# Binding a phosphatase domain with a minibinder

The surface covered by the binder is formed by helices and a connecting loop in the C-terminal part of the target, a phosphotyrosine protein phosphatase I domain-containing protein from candidate bacterial phyla. The binder is a helical miniprotein of 65 residues.

Target sequence: MNILFVCKGNIFRSMSAEYLTKKHLEKIGMEAINVSSAGTEANPQAAHPTTVNRLKHYHCDPNNHTQRKISKEILAQQDLIICMGNNHREVIEDMGFDCLLFNEIAFDISTDVPDIEEFLAPGYTEQQKSDYIIKTINYIHNAIPHLIDHIIQK

Starting binder: MKEKIREILKKFYRKDVPYLPPEDVIDMVQFYFDTQEFKNADEETQKELREQIREALEELMEEEK

In silico complex, binder last:
Amino acid sequence: MNILFVCKGNIFRSMSAEYLTKKHLEKIGMEAINVSSAGTEANPQAAHPTTVNRLKHYHCDPNNHTQRKISKEILAQQDLIICMGNNHREVIEDMGFDCLLFNEIAFDISTDVPDIEEFLAPGYTEQQKSDYIIKTINYIHNAIPHLIDHIIQK
Amino acid sequence: MKEKIREILKKFYRKDVPYLPPEDVIDMVQFYFDTQEFKNADEETQKELREQIREALEELMEEEK
């Protein structure tokens, strides 16, 4: 089974979901599920240091992560496409593929996991940015068992 | 508000598989409200919301005994 997480840049939300899910699957011994991620815009850039450090806190090392932009070829290989937000779902659906929101699968709630600038008001400080990144990664980490439980039992 | 908090809590709290400590459940529900309902709330509002979430979770856990 091939699962793809999708966000905008593939350096924050979808990358974190990929690595946190891989760690969880290793813990529960589920080898039949392959996990990857991509971004709708995936312009080359480094992940924020706070993102990297928080993933390391959860024993994930994203150092070798390579950003990828979505393509029909990538999407066609997936059994399940999981979007972090509705804007990503719209892009994927316009390309002819079905997808679900992260929060729909995990909690049956049709809401986004917001990007930094979707949550924080313009002019936010670096501390506010780092705090939101940590809260978001903590949320994704805690949600992954619910997400995987629902995928496996269905 | 209390009814909304309880409704959302029921989506996050599972008595049969309690693999998350209560504080982690509270954090997840707080994240939902901060990002979906109370965007850009000040620290006092966030603290009041957190205490309401905690109270509702304690009530839900008591009912599940």
């Amino acid at each position: 089974m091939n699962i793809l997480f999708v966000c905008k840049g593939n350096i924050f939300r979808s990358m974190s979901a990929e690595y946190l899910t891989k760690k969880h699957l290793e813990k529960i011994g589920m080898e039949a599920i392959n996990v990857s991620s991509a971004g709708t815009e995936a312009n080359p850039q480094a992940a924020h240091p706070t993102t990297v450090n928080r993933l390391k806190h959860y024993h994930c090392d994203p150092n070798n992560h390579t950003q990828r932009k979505i393509s029909k070829e990538i999407l066609a290989q997936q059994d399940l496409i999981i979007c972090m937000g509705n804007n990503h779902r719209e892009v994927i659906e316009d390309m002819g593929f079905d997808c679900l929101l992260f929060n729909e699968i995990a909690f049956d709630i049709s809401t986004d996991v917001p990007d930094i600038e979707e949550f924080l008001a313009p002019g936010y400080t670096e501390q506010q940015k780092s705090d939101y990144i940590i809260k978001t990664i903590n949320y994704i980490h805690n949600a992954i068992p619910h997400l995987i439980d629902h995928i496996i039992q269905k | 508000m209390k009814e909304k908090i309880r409704e959302i809590l029921k989506k996050f709290y599972r008595k049969d598989v309690p693999y998350l400590p209560p504080e982690d459940v509270i954090d997840m529900v707080q994240f939902y409200f901060d990002t979906q309902e109370f965007k850009n709330a000040d620290e006092e509002t966030q603290k009041e919301l957190r205490e309401q979430i905690r109270e509702a979770l304690e009530e839900l856990m008591e009912e599940e005994k």

All structures and binding effects described here are computed and would need experiments to confirm them. Each trial makes substitutions in the working design, the best so far, and is compared with it. Substituted positions always belong to the binder.

## Trial 1: K11F and F12W

In the binder's first helix, Lys11 forms a salt bridge and a backbone hydrogen bond with target Asp108 and touches Ile109, while Phe12 rests against target Phe107, Ile109 and Tyr139. With K11F and F12W, the variant is predicted to fall far short of the working design. It has no reliable placement on the target. The lost charge or the bulkier ring could be responsible.

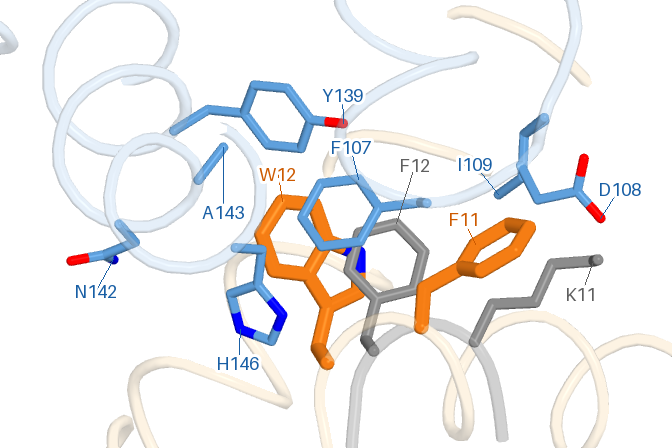
K11F and F12W laid onto the earlier pose near target Phe107, Asp108 and Tyr139, with old side chains gray, new ones orange and target residues blue. Only one of the repeated predictions is pictured each time, with dashes for its possible hydrogen bonds; the discussion ignores those that don't recur across predictions.

## Trial 2: V17I and L20V

In the loop after the first helix, Val17 has no steady contact and Leu20 leans on target Asn142. Predicted binding after V17I and L20V moves upward, and both are carried forward. Ile17 reaches target His146 and Asp149, and Val20 keeps Asn142. The backbone of binder Phe12 also gains a hydrogen bond to target His146, and binder Arg14 gains one to His150. Together the substitutions seem to seat the loop more closely.

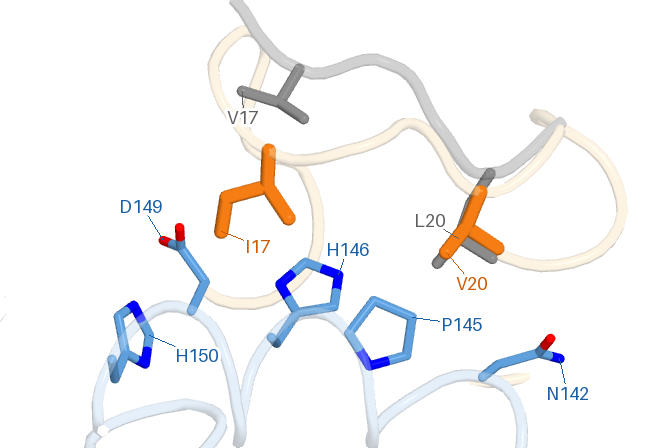
V17I and L20V beside target Asn142, His146 and Asp149.

## Trial 3: P18V and K39P

Loop residue Pro18 grazes target Pro145, and Lys39, beyond the second helix, lies against target Phe119. In the P18V and K39P variant, the modelled interaction is roughly preserved, and the working design stays. Val18 has no steady partner and Pro39 only brushes Phe119. Binder Ile17 leaves target Asp149, which the like-charged binder Asp16 approaches. Both substituted positions appear peripheral.

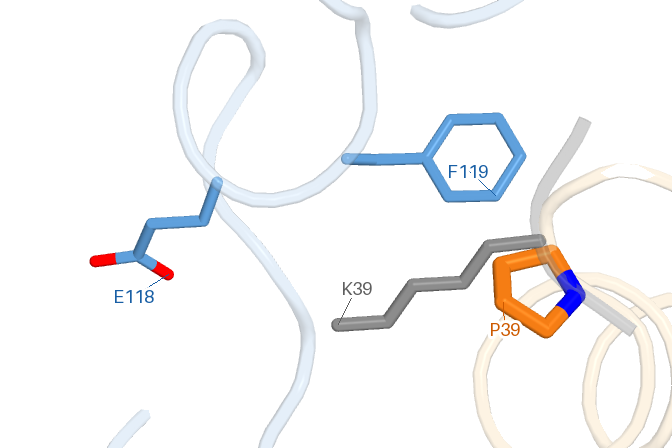
K39P near target Glu118 and Phe119.

## Trial 4: F31D and D34K

On the second helix, Phe31 nestles among target Tyr132, Lys135, Thr136 and Tyr139, while Asp34 skims target Phe119. F31D with D34K is expected to weaken binding greatly. No dependable pose emerges. A carboxylate probably suits the largely nonpolar site poorly, although the charge reversal at position 34 may contribute.

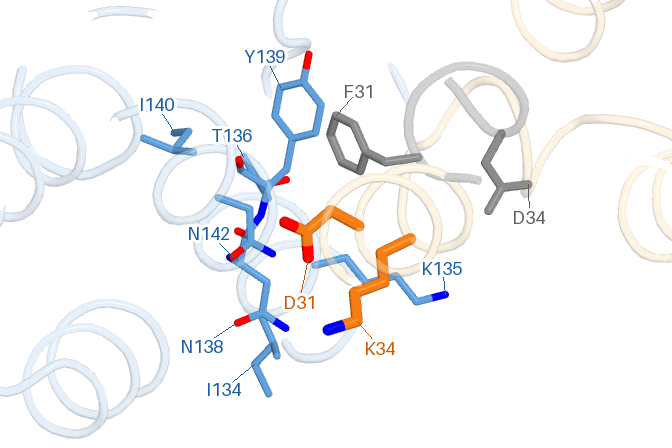
F31D and D34K laid onto the earlier pose near target Lys135, Thr136 and Tyr139.

## Trial 5: K11R and M28A

Lys11 pairs with target Asp108, and Met28, on the second helix, contacts target Tyr139 and Asn142. K11R with M28A substantially underperforms the working design in prediction. Arg11 hydrogen-bonds to the backbone of target Phe107 and Asp108 but forms no salt bridge, and Ala28 touches only Tyr139. Binder Phe12 and Val20 also lose contacts. Both the missing ion pair and the space left by methionine are plausible costs.

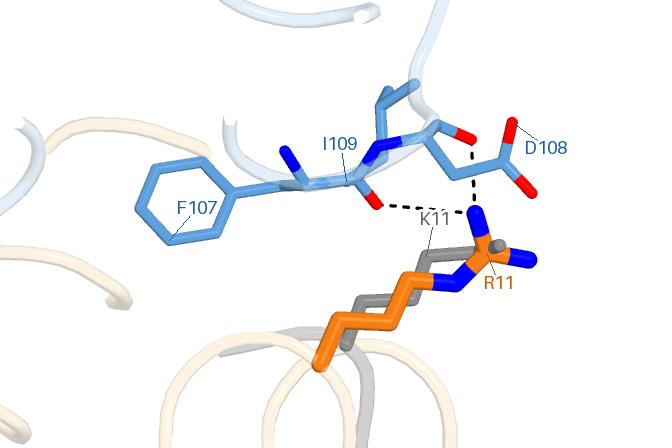
K11R beside target Phe107, Asp108 and Ile109.

## Trial 6: F12M and Y19E

Phe12 meets target Phe107, Ile109 and Tyr139, whereas loop residue Tyr19 has no steady partner. According to the model, binding rises after F12M and Y19E, and this variant becomes the working design. Met12 keeps Phe107, Tyr139 and the backbone bond to His146 but gives up Ile109. Glu19 brushes target His24, while binder Phe31 gains target Pro114 and Ile17 loses Asp149. Flexible methionine may fit more easily than a ring, but the credit cannot be separated from Y19E.

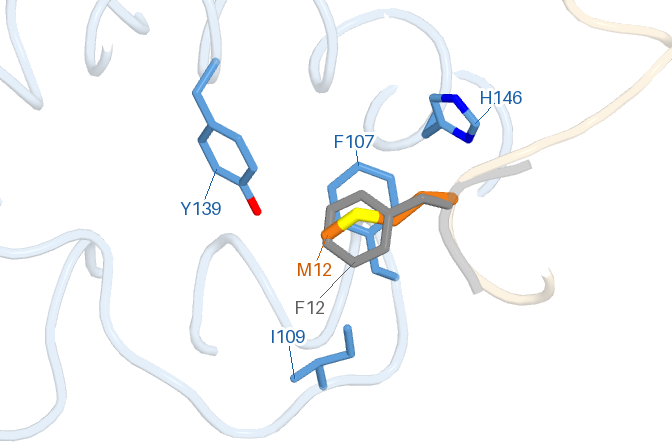
F12M among target Phe107, Ile109, Tyr139 and His146.

## Trial 7: R14K and K39P

Loop residue Arg14 lies against target His146, forms a salt bridge with Asp149 and hydrogen-bonds to His150. Lys39 touches target Phe119 and bonds to the backbone of Glu118. With R14K and K39P, the predicted interaction is about the same, so neither is kept. Lys14 retains only His146, Pro39 grazes Phe119, and binder Val20 leaves target Pro145. The lost polar bonds may be worth little because water competes for them.

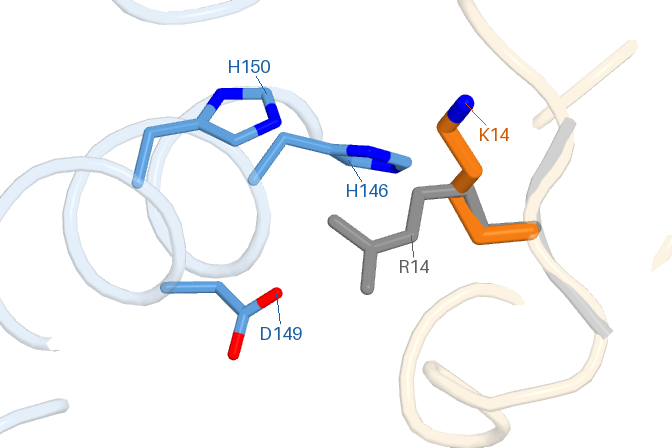
R14K beside target His146, Asp149 and His150.

## Trial 8: D24Q and Y32H

On the second helix, Asp24 contacts target Asn142 and Tyr32 covers target Ile109. The computed effect of D24Q and Y32H is a large loss of binding. Yet Gln24 hydrogen-bonds to Asn142, and His32 keeps Ile109, reaches target Asn103 and bonds to Thr111 and Tyr139. Meanwhile, binder Met12, Ile17 and Val20 each lose a contact. The new bonds may not repay the cost of burying polar groups.

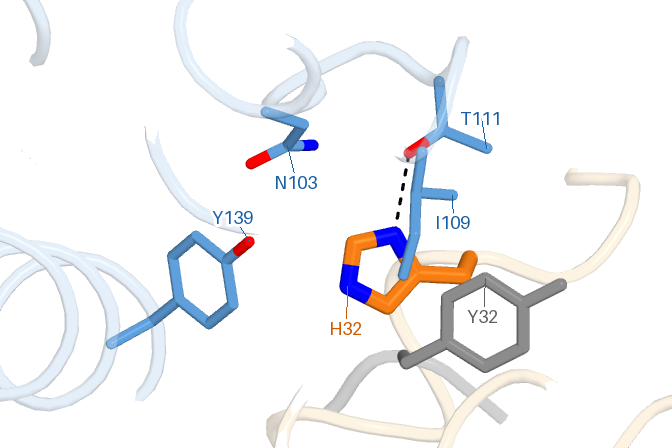
Y32H among target Asn103, Ile109, Thr111 and Tyr139.

## Trial 9: R14K and N40G

Arg14 engages target His146, Asp149 and His150, while loop residue Asn40 just reaches target Phe119. R14K with N40G is predicted to rank far below the working design. Neither new residue holds a steady contact. Binder Ile17 leaves target Pro145 and His146, and Met12 leaves Tyr139, although Tyr13 now touches His146. Since R14K is tolerated in trial 7, glycine's flexibility or the combination is suspect, but the slight contact of Asn40 does not explain so large a loss.

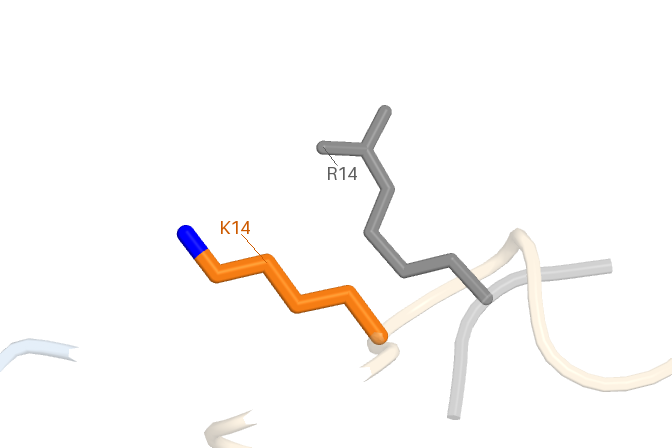
R14K, with the old binder laid onto the new pose and no target residue close enough to draw.

## Trial 10: D24Q and K39P

Asp24 sits against target Asn142, and Lys39 meets target Glu118 and Phe119. Modelled binding after D24Q and K39P moves neither up nor down appreciably, leaving the working design in place. Gln24 keeps Asn142 and Pro39 keeps Phe119, without the bond to Glu118. Binder Met12 and Val20 lose contacts as in trial 8, so those losses alone cannot explain that result. The tolerance of D24Q here points to Y32H as the likelier cause there.

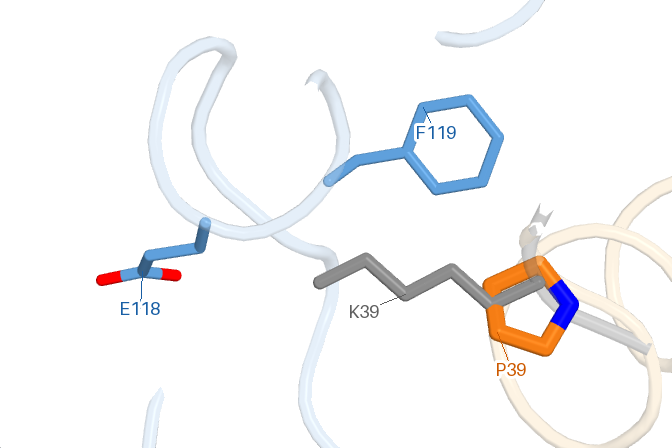
K39P beside target Glu118 and Phe119.

## Trial 11: R14K and F31M

Arg14 pairs with target Asp149, and Phe31 fills the site lined by target Pro114, Tyr132, Lys135, Thr136 and Tyr139. In the R14K and F31M variant, the predicted interaction is severely weakened. The binder's position becomes uncertain. Methionine is hydrophobic but may not replace a broad, flat ring, though R14K could share the blame.

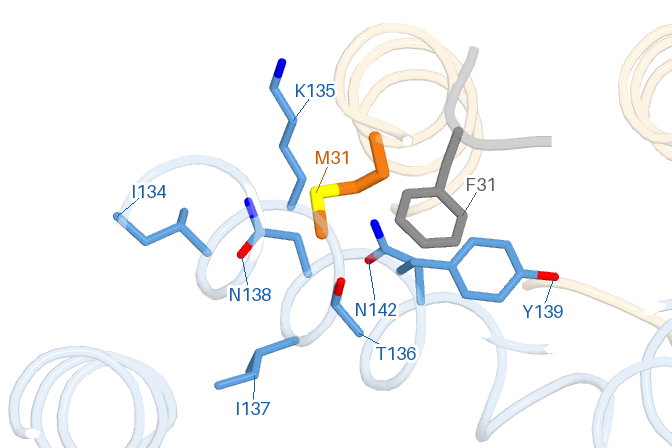
F31M laid onto the earlier pose near target Lys135, Thr136 and Tyr139.

## Trial 12: F31I and Y32R

Phe31 lies against target Tyr139 and its neighbours, and the adjacent Tyr32 covers target Ile109. F31I with Y32R is expected to reduce binding sharply. The model finds no trustworthy arrangement. Branched isoleucine probably fills the ring's site poorly, and arginine brings a charge to a nonpolar contact.

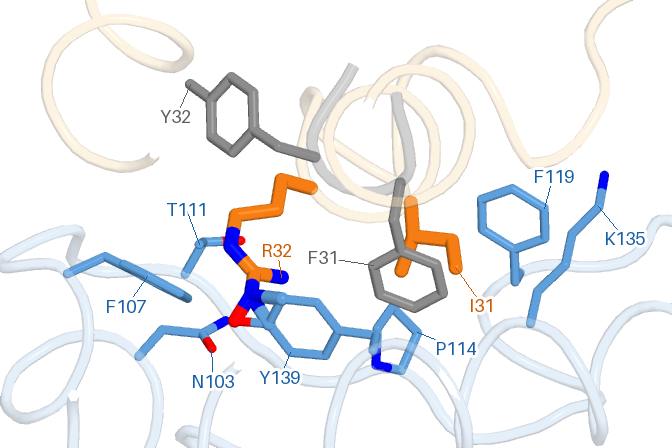
F31I and Y32R near target Phe107, Thr111, Pro114 and Tyr139.

## Trial 13: V20L and Q36L

Val20 touches target Asn142 and Pro145. Gln36, on the second helix, rests on target Thr111 and hydrogen-bonds to the backbone of Asp112. V20L with Q36L underperforms the working design in the model. The restored Leu20 only skims target Asn142 and His146, and Leu36 keeps Thr111 but has no side-chain group for the hydrogen bond. A looser loop would agree with trial 2, although the lost bond may matter too.

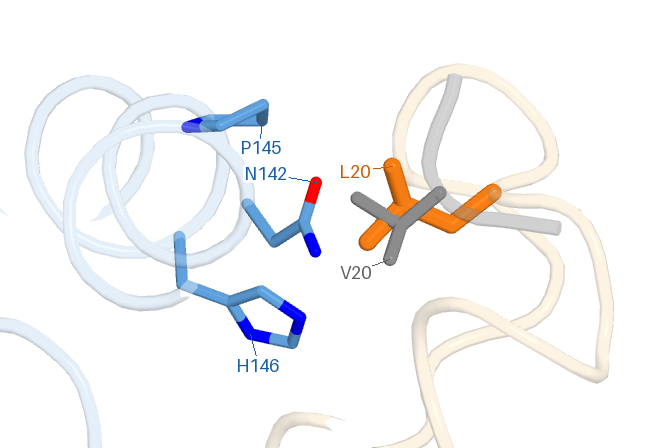
V20L near target Asn142, Pro145 and His146.

## Trial 14: M12A and K39E

Met12 contacts target Phe107 and Tyr139, and Lys39 contacts target Glu118 and Phe119. Predicted binding after M12A and K39E drops steeply. Ala12 keeps only the backbone bond to target His146, and Glu39 has no steady contact. Alanine probably leaves the aromatic patch uncovered. Although position 39 tolerates proline, glutamate there may be repelled by Glu118.

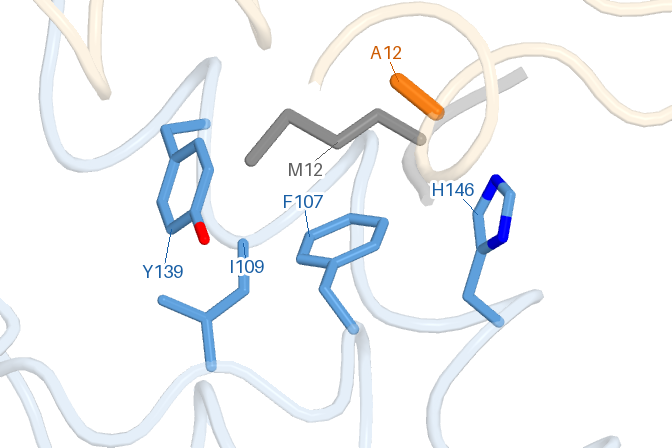
M12A near target Phe107, Ile109, Tyr139 and His146.

## Trial 15: M12Y and R14S

Met12 lies between target Phe107 and Tyr139, while Arg14 reaches target His146, Asp149 and His150. With M12Y and R14S, the computed interaction is much weaker. No pose is well supported. Tyrosine, like tryptophan in trial 1, may be too large for a site that accepts phenylalanine and methionine, and serine also gives up arginine's reach and charge.

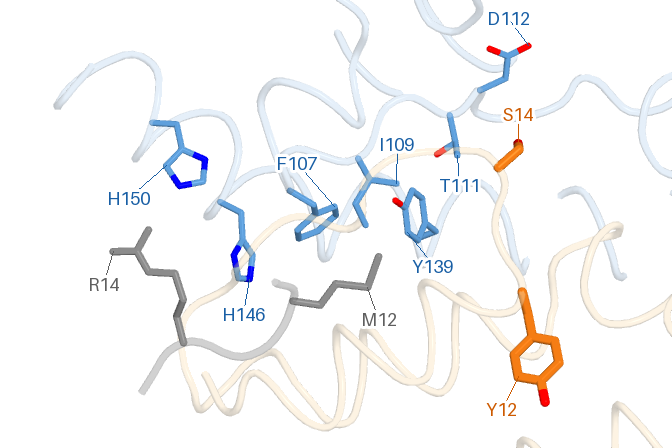
M12Y and R14S laid onto the earlier pose near target Phe107, Tyr139, His146 and His150.

## Trial 16: F31R and Q36D

Phe31 occupies the site beside target Lys135 and Tyr139, and Gln36 bonds to the backbone of target Asp112. F31R with Q36D is predicted to weaken binding greatly. The complex cannot be modelled reliably. Each substitution could bring like charges together, arginine near Lys135 and aspartate near Asp112, and the aromatic ring is lost as well.

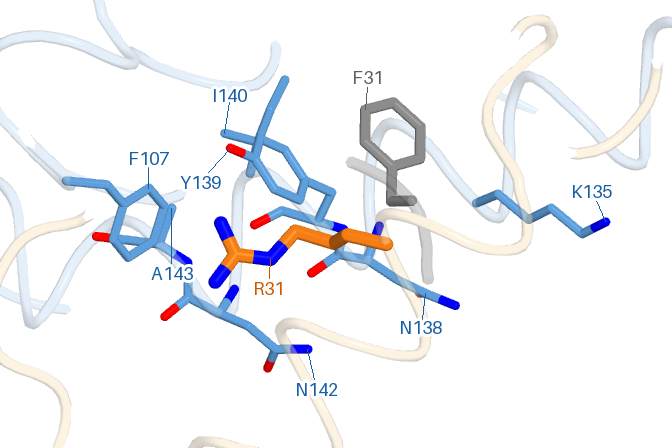
F31R laid onto the earlier pose near target Lys135, Tyr139 and Asn142.

## Trial 17: K11V and E19Q

Lys11 engages target Asp108 and Ile109, while Glu19 lightly contacts target His24. K11V with E19Q ranks below the working design in predicted binding. Val11 touches only target Phe107, and Gln19 brushes His24 and Pro145. Binder Met12 also loses target Tyr139, and Phe31 loses Pro114. The missing salt bridge is a likely cause, as in trial 5, though E19Q is not tested alone.

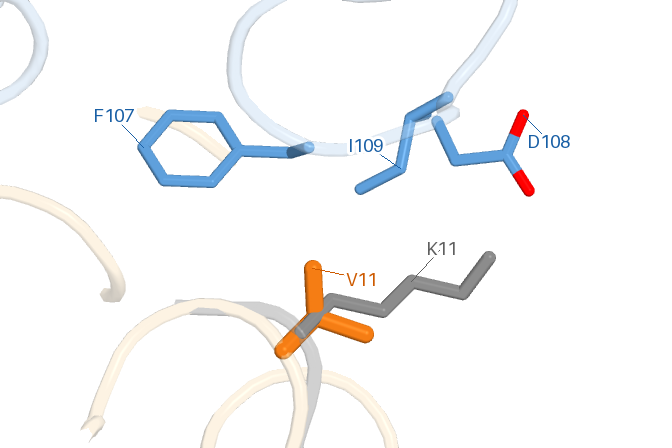
K11V beside target Phe107, Asp108 and Ile109.

## Trial 18: I17P and M28L

Ile17 rests against target Pro145 and His146, and Met28 spans target Phe107, Tyr139, Asn142 and Ala143. After I17P and M28L, the model puts binding far lower. It yields no credible pose. Proline may distort the loop, and branched leucine may fit poorly where slender methionine extends.

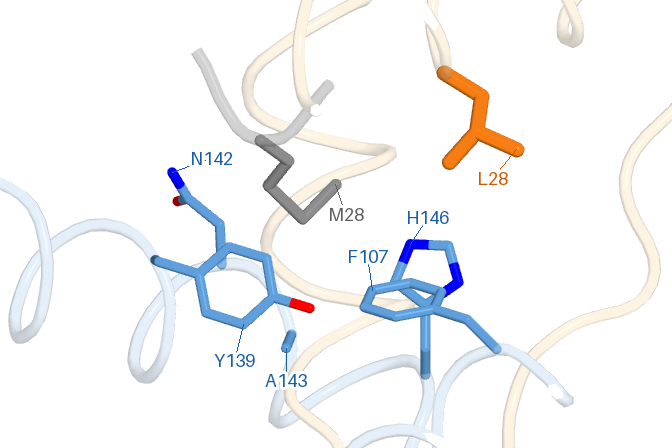
M28L laid onto the earlier pose near target Phe107, Tyr139, Asn142 and Ala143.

## Trial 19: F31A and K39R

Phe31 sits among target Pro114, Tyr132, Lys135, Thr136 and Tyr139, and Lys39 meets target Glu118 and Phe119. In the F31A and K39R variant, the predicted interaction is greatly weakened. Placement is again unresolved. Because K39R conserves the charge at a position that tolerates proline, the cavity left by the ring is the likelier cause.

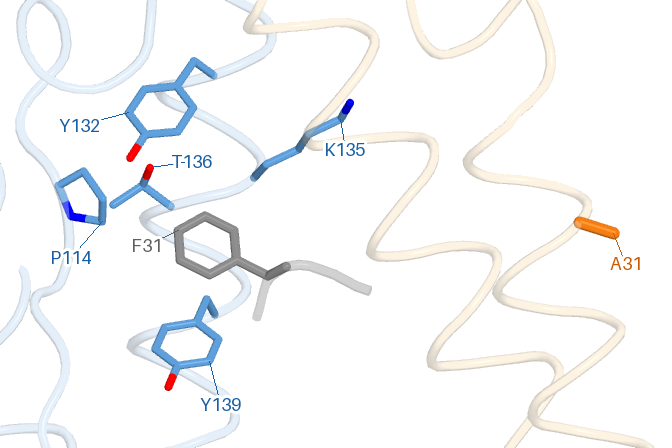
F31A laid onto the earlier pose among target Pro114, Tyr132, Lys135, Thr136 and Tyr139.

## The final design

The best design overall is that of trial 6, carrying F12M, V17I, Y19E and L20V. It has a confidently modelled interface and is predicted to bind far better than the starting design.

Final binder: MKEKIREILKKMYRKDIPEVPPEDVIDMVQFYFDTQEFKNADEETQKELREQIREALEELMEEEK

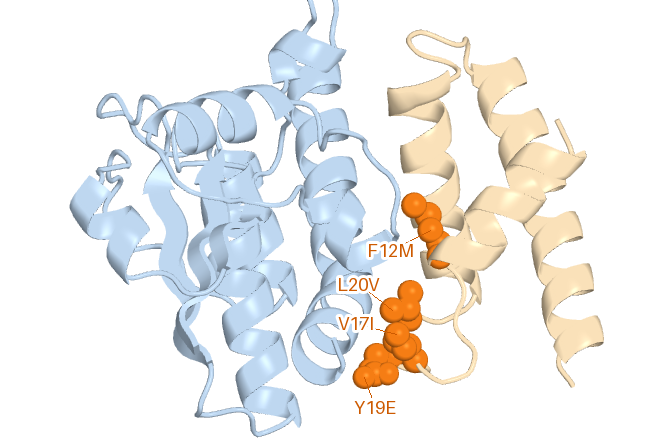
The final complex, with the target pale blue, the binder pale orange and side chains that differ from the start as orange spheres.

## What this target wants from a binder

The predictions favor a nonpolar centre around target Phe107, Ile109 and Tyr139. The most consistent evidence concerns binder Phe31: every variant replacing it loses a reliable pose, although each carries a second substitution. Around that ring, the preferred residues are methionine at binder positions 12 and 28 and tyrosine at 32. In the loop, Ile17 with the compact Val20 suits the target helix bearing Asn142, Pro145 and His146.

At the edges, the predictions favor binder Lys11 paired with target Asp108, and binder Gln36 bonded to the backbone of target Asp112. Glu19 belongs to the best combination, but its own contribution is unknown. Binder positions 18, 24 and 39 accept some change, while lysine at 14 is tolerated in only one pairing.

The models argue against shrinking the central side chains, adding charge among them, placing tyrosine or tryptophan at binder position 12, or putting acidic residues beside target Asp112 and Glu118. Extra hydrogen bonds alone are not enough to raise predicted binding.